Mutating a minibinder against a bacterial winged helix-turn-helix protein

The starting design is a helical minibinder of 76 residues, set against a bacterial winged helix-turn-helix domain-containing protein. All structures and binding effects here come from prediction, not from measurement.

Target sequence: MPNLVFTPVPHGTVYDAKILSFCYYQAHKVSEIAEYLGVSDSTYFRKQVLENLAENQYLERSKVLRAVYYKTNPKMVRIQ

Starting design: NPEPTAAELAVTPEDLRDPGPLTPEEQQHYRMIMDQAPPGDSRYLIRDIKESIEESSDASLRRALRKALYLVLKAQ

Here is the predicted structure of the unmutated complex.
Amino acid sequence: MPNLVFTPVPHGTVYDAKILSFCYYQAHKVSEIAEYLGVSDSTYFRKQVLENLAENQYLERSKVLRAVYYKTNPKMVRIQ
Amino acid sequence: NPEPTAAELAVTPEDLRDPGPLTPEEQQHYRMIMDQAPPGDSRYLIRDIKESIEESSDASLRRALRKALYLVLKAQ
Repeated sequence: MPNLVFTPVPHGTVYDAKILSFCYYQAHKVSEIAEYLGVSDSTYFRKQVLENLAENQYLERSKVLRAVYYKTNPKMVRIQ
Repeated sequence: NPEPTAAELAVTPEDLRDPGPLTPEEQQHYRMIMDQAPPGDSRYLIRDIKESIEESSDASLRRALRKALYLVLKAQ
């Protein structure tokens, strides 16, 4: 996984860097991101962490079949 | 989760036509689709795929959905 440089995310969290690195080369569903971080797949996590990153365009959200996936927007980050 | 109806499971001639080999992007979508497949009863997966085809405007995703539908129906 790449080390990334990006501007601070408005209302960001300590998880932002790990999420963006994890989702840079491959889209991941919410449960996979939560498992990677060792956190609960909670309403807080979905809304305050993931949706915040997507609203600020750091993540691209897509629905594939029944699951929501996130992939890092390569225009919002630089590989260090 | 309601049981799929006969109308939702209806098979068309297009459903039985192999879309052909998938591009790497389409293969990625295919893996995402099949990763969500419940064990056992394929009727729920078939309904979900058919609904997603109707909802999606993404050509890569649509082709992967068509491939998945074809393979699931062939396996029955």

The binder sits against the target's V64, A67 and Y69, which lie in strands, and the loop residues L65 and R66. From binder helix 1, M32 rests on V64 and Y69, while Q36 hydrogen-bonds to Y69 and the backbone of V64, R66 and A67. Binder D35 forms a salt bridge with target K29, and D48 in helix 2 forms another with target R66. Mutations always refer to the binder. Each candidate is built from and compared with the template, the best design so far.

Candidate 1 is H29R+D35L+D48G+L61Y. H29 grazes target V64, L61 in helix 3 grazes target K63 and V64, and the two aspartates hold the salt bridges. Computed binding goes down sharply, and the starting design remains the template. No reliable placement is found for the binder. Losing both salt bridges and putting a flexible glycine in a helix are plausible causes.

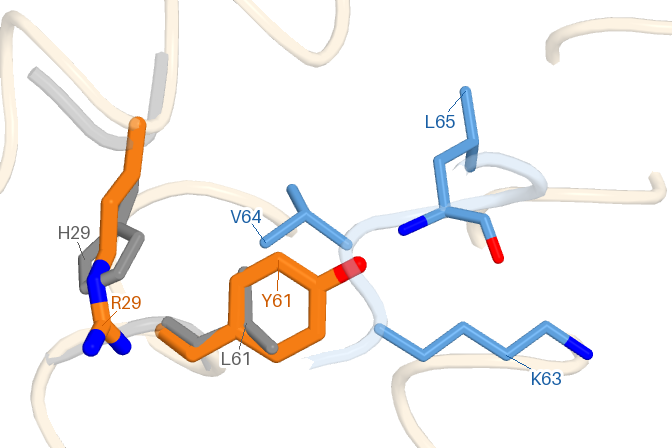
L61Y and H29R laid onto the earlier pose near target K63, V64 and L65, with old side chains gray, new ones orange and target residues blue. The close-ups each come from a single predicted structure, whose polar contacts are dashed; the text follows the consensus of the predictions, so the two can differ.

Candidate 2 is H29Y+D35Q, both in helix 1. H29 only brushes target V64, and D35 pairs with target K29 but also lies near the like-charged E32. It scores above the starting design and becomes the template. Y29 settles against V64, while Q35 lies along K29 and hydrogen-bonds to target E32 and Y69. A neutral amide probably suits this spot of mixed charge, though the added packing may matter as much.

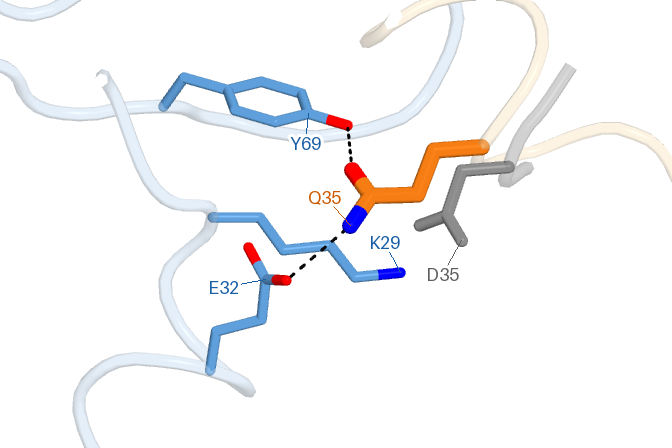
D35Q with target K29, E32 and Y69.

Candidate 3 is E3P+Y29F. E3 is a loop residue with no lasting target contact, and Y29 leans on target V64. It is a poorer predicted binder and is set aside. F29 keeps the V64 contact, P3 stays clear of the target, and binder E51 gains a salt bridge with target R66. These contacts do not explain the drop.

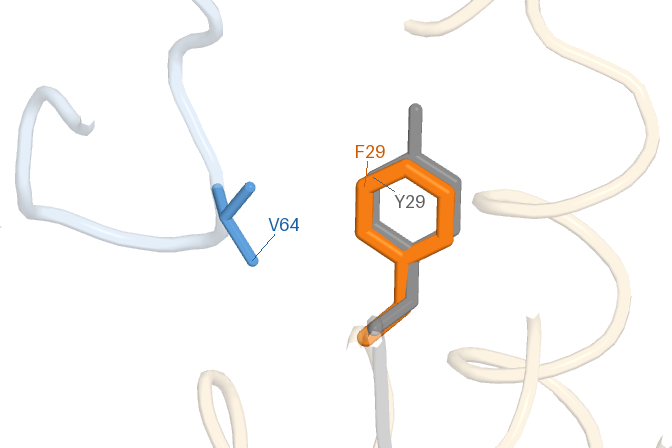
Y29F beside target V64.

Candidate 4 is Y29F+M32I+Q35H+Q36F, all in helix 1. Y29 and M32 cover target V64, and both glutamines hydrogen-bond to target Y69, with Q36 also reaching the target backbone. It scores far below the template, which stays. The binder's position becomes uncertain. Phenylalanine cannot make the side-chain hydrogen bonds of Q36, a likely cost, but any of the mutations could contribute.

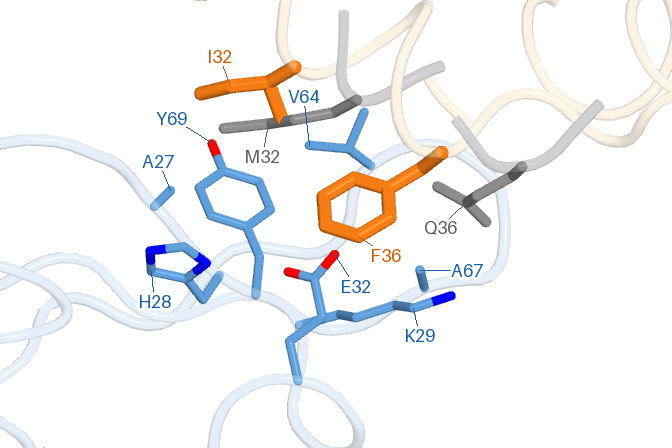
Q36F and M32I among target A27, H28, K29, E32, V64, A67 and Y69.

Candidate 5 is I33W+Q35R. I33 in helix 1 skims target V64 and L65, and Q35 links target K29, E32 and Y69. This is expected to be a much weaker binder and is dropped. No trustworthy complex emerges. Tryptophan may be too bulky here, and arginine would bring a positive charge next to target K29.

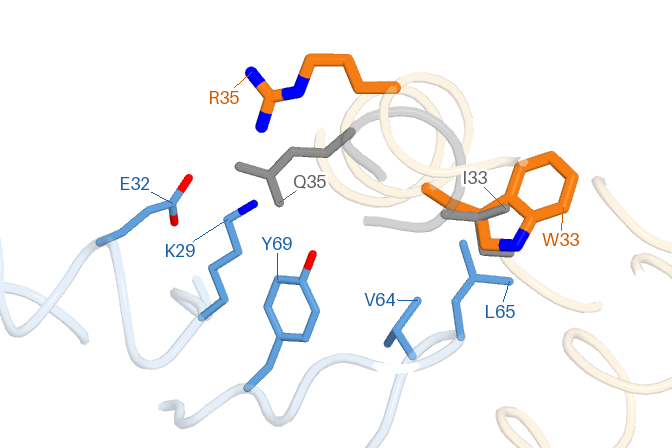
Q35R and I33W with target K29, E32, V64, L65 and Y69.

Candidate 6 is R17K+Y29F+I33V+L45F. R17 sits in a loop off the interface, Y29 rests on target V64, and both I33 and helix 2's L45 make only glancing contact with target L65. Computed binding goes up, making this the new template. V33, F45 and the binder's own L65 now close around target L65, and F29 still covers V64. Binder Q36 stops packing against target A67, and D48 against target L65. A snugger nonpolar pocket for the target's leucine is the likely benefit, though no single mutation can take the credit.

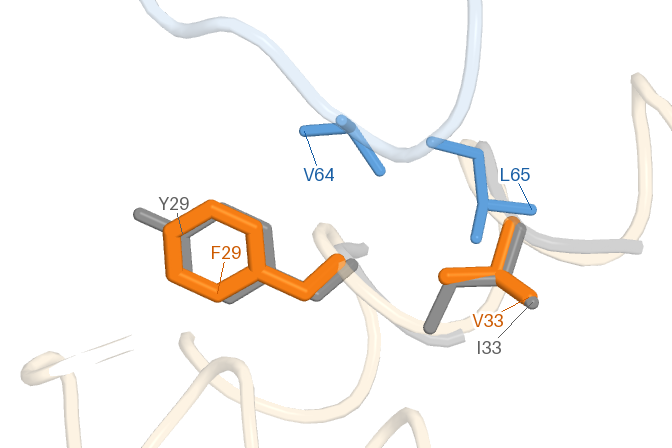
I33V and Y29F with target V64 and L65.

Candidate 7 is E3P+K67R. Neither E3 nor K67, in helix 3, has a persistent contact with the target. The pair is predicted to be harmless but no help, so the template is unchanged. Both new residues also stay off the target. This hints that E3P alone was not the trouble in candidate 3, although the templates differ.

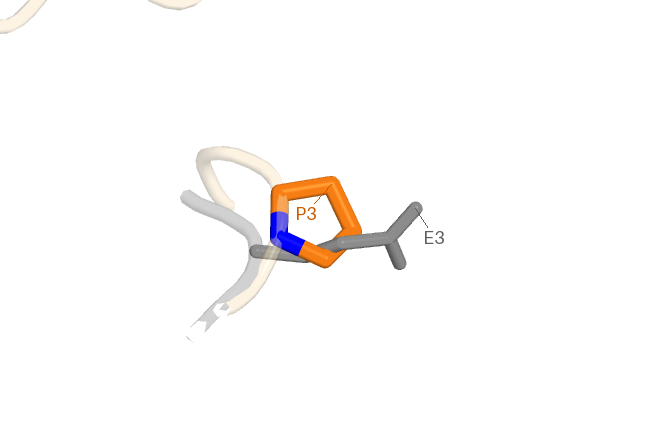
E3P, with no target residue close enough to be drawn.

Candidate 8 is N1Y+L61E. The terminal N1 brushes target R66, and L61 lightly meets target K63 and V64. The pair is predicted to be very harmful and is not kept. Neither new residue holds a target contact, and binder L65 slips off target L65. A charge at position 61, beside nonpolar V64, may unsettle helix 3 at the interface, though N1Y could share the blame.

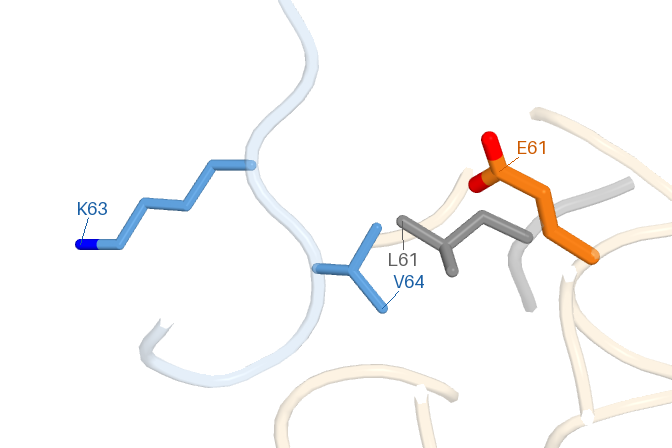
L61E near target K63 and V64.

Candidate 9 is R31P+V33N+Q35S+Q36K, all in helix 1. R31 lies against target Q26 and hydrogen-bonds to the backbone of A27, V33 touches target L65, and the glutamines carry the polar network around target Y69. It is a far poorer predicted binder, and the template stands. The prediction gives no dependable binding mode. Proline probably disrupts the helix, while the other mutations alter both the nonpolar pocket and the hydrogen bonding.

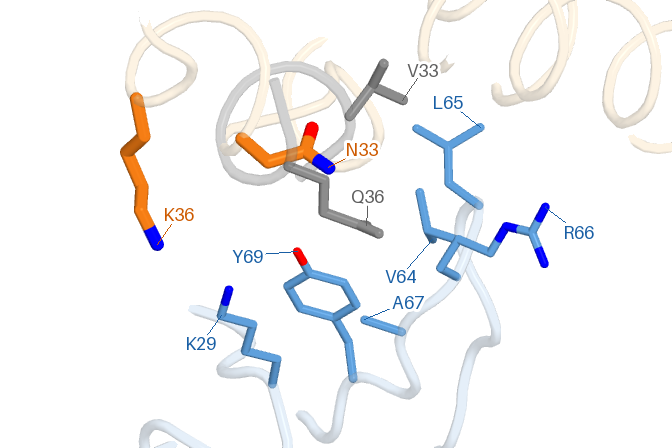
Q36K and V33N laid onto the earlier pose, with target K29, V64, L65, R66, A67 and Y69.

Candidate 10 is F29V+F45M. The two rings rest on target V64 and L65, respectively. It scores below the template and is discarded. V29 hardly reaches V64, M45 loses steady contact, and binder L65 leaves target L65, although Q36 regains its packing with target A67. The replacements seem to lack the bulk or shape to cover these nonpolar residues.

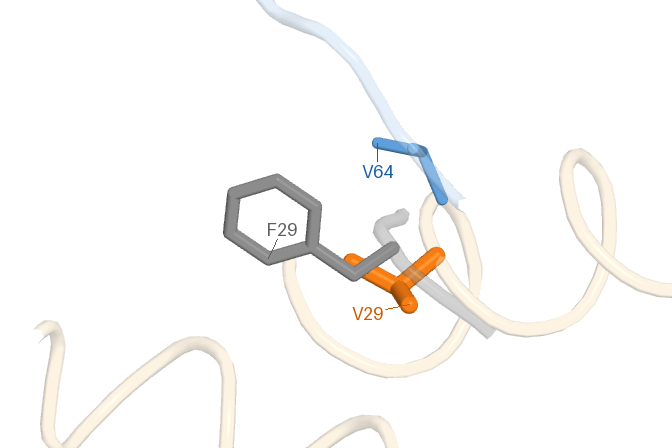
F29V beside target V64.

Candidate 11 is F29L+M32A. F29 covers target V64, and M32 spans target A27, V64 and Y69, with a backbone hydrogen bond to Y69. Computed binding falls steeply, so the template stays. L29 only grazes V64. A32 keeps the V64 and Y69 contacts, including the hydrogen bond, but misses A27. Binder R31 lets go of target Q26 and A27, and V33 comes off target L65, which D48 now touches. The smaller side chains probably leave helix 1 poorly seated.

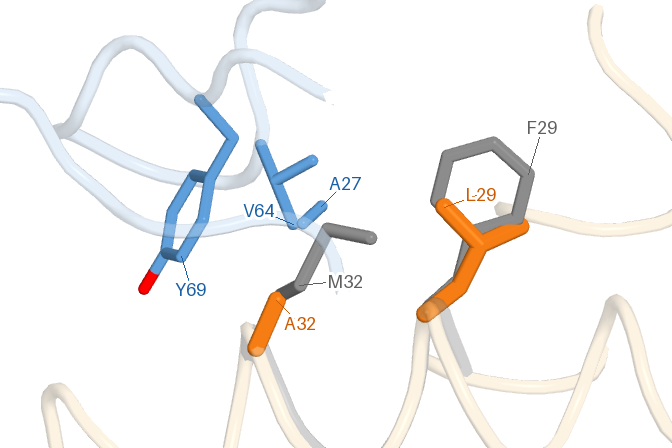
M32A and F29L with target A27, V64 and Y69.

Candidate 12 is F29Y+R31E. F29 sits on target V64, and R31 reaches the target loop at Q26 and A27. It is expected to be a weaker binder and is not carried forward. Y29 keeps the V64 contact, but E31 holds nothing on the target. R31E is the likelier cause, since glutamate is shorter and cannot donate a hydrogen bond to a backbone carbonyl.

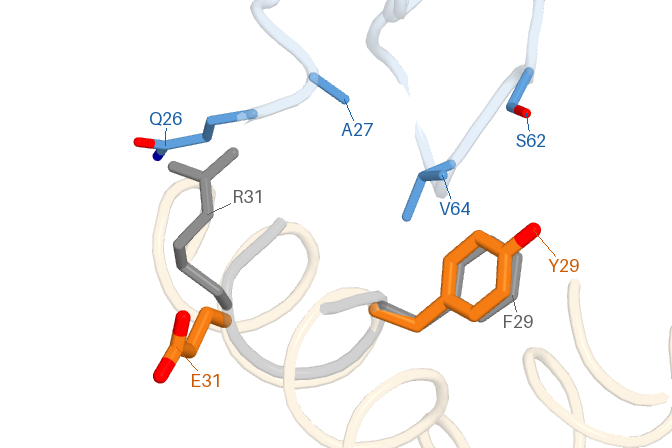
F29Y and R31E with target Q26, A27, S62 and V64.

Candidate 13 is Q36F+I49V. Q36 hydrogen-bonds to target Y69 and the backbone of V64, R66 and A67, while I49 in helix 2 just skims target L65. The candidate scores far below the template, which is retained. The binder cannot be placed with confidence. Since I49V is a modest trim at a marginal contact, losing the glutamine's hydrogen bonds is the more probable explanation.

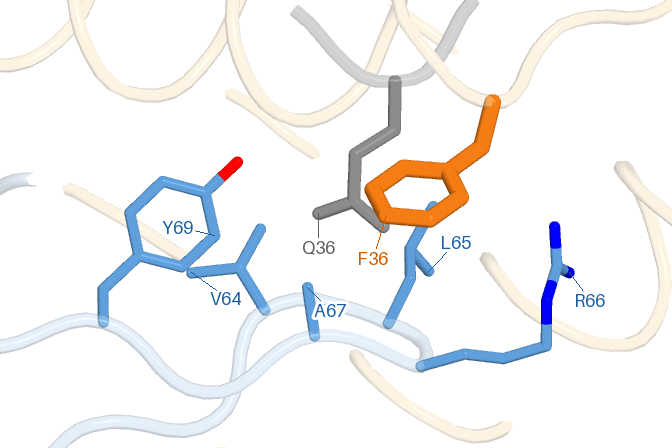
Q36F with target V64, L65, R66, A67 and Y69.

Candidate 14 is L61Q+L65V, both in helix 3. L61 brushes target K63 and V64, and binder L65 meets target L65. The pair is predicted to be harmful and is left behind. Q61 keeps the faint contacts, but V65 no longer reaches the target. Shortening this wall of the pocket likely costs more than a new salt bridge from binder E51 to target R66 repays.

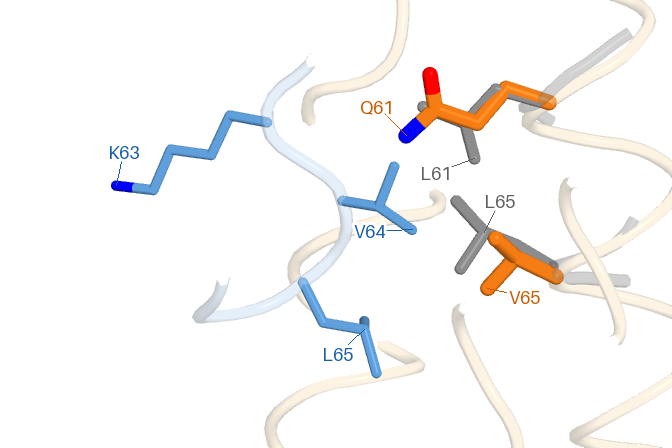
L61Q and L65V with target K63, V64 and L65.

Candidate 15 is M32R+V33A+Q36K+L65V. M32 lies across target A27, V64 and Y69, V33 and binder L65 flank target L65, and Q36 bonds to the target backbone. Computed binding goes down a long way, and the template is unchanged. No convincing arrangement of the complex appears. The mutations shrink the pocket's side chains and add positive charges near target K29 and R66, and either could be responsible.

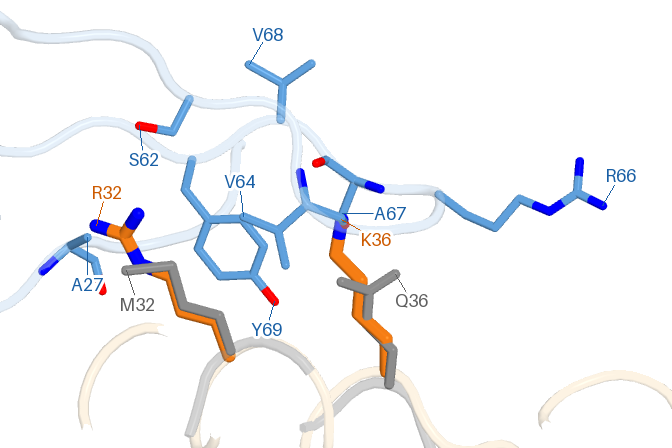
Q36K and M32R laid onto the earlier pose, with target A27, S62, V64, R66, A67, V68 and Y69.

Candidate 16 is Q28A+D58S. Q28 in helix 1 and D58 in a loop both lack lasting target contacts. It is a better predicted binder and becomes the template. Neither new residue engages the target, so their contacts do not account for the gain. An indirect effect is possible, as alanine favors helices.

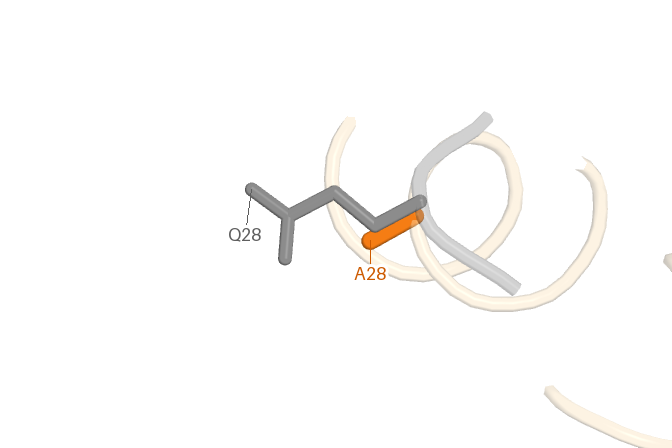
Q28A, with no target residue close enough to be drawn.

Candidate 16 is the best design overall, with a confidently modelled interface and predicted binding far above the start. It carries R17K+Q28A+H29F+I33V+D35Q+L45F+D58S.

Final design: NPEPTAAELAVTPEDLKDPGPLTPEEQAFYRMVMQQAPPGDSRYFIRDIKESIEESSSASLRRALRKALYLVLKAQ

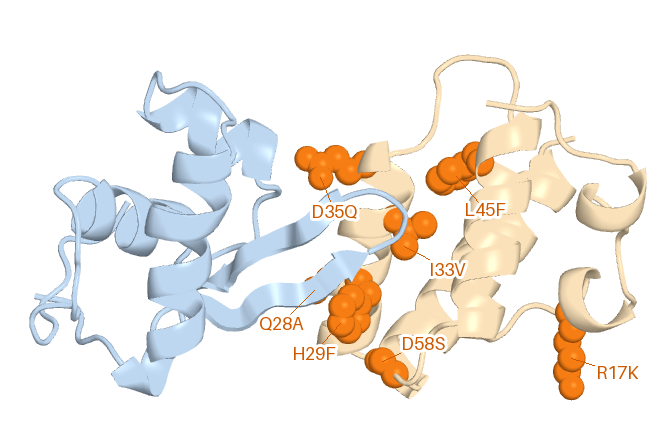
The whole final complex, with the target pale blue, the binder pale orange and side chains that differ from the start as orange spheres.

The predictions favor a binder that covers the target's V64 and L65 with well-fitted nonpolar side chains. Target V64 is met by an aromatic ring at binder position 29, methionine at 32 and leucine at 61, with the choice between F29 and Y29 unresolved. Target L65 is enclosed by a compact valine at 33, phenylalanine at 45 and leucine at 65.

Around that patch, the predictions favor specific polar partners. Binder Q36 bonds to the target backbone and Y69, and every candidate replacing it loses a reliable placement. Neutral Q35 fits among target K29, E32 and Y69, R31 reaches the backbone of target A27, and D48 pairs with target R66.

Because mutations were always combined, these preferences are inferences. The predictions argue against replacing Q35 or Q36, shrinking the side chains at 29, 32, 45 or 65, and putting tryptophan at 33, an acid at 31 or 61, or proline within helix 1.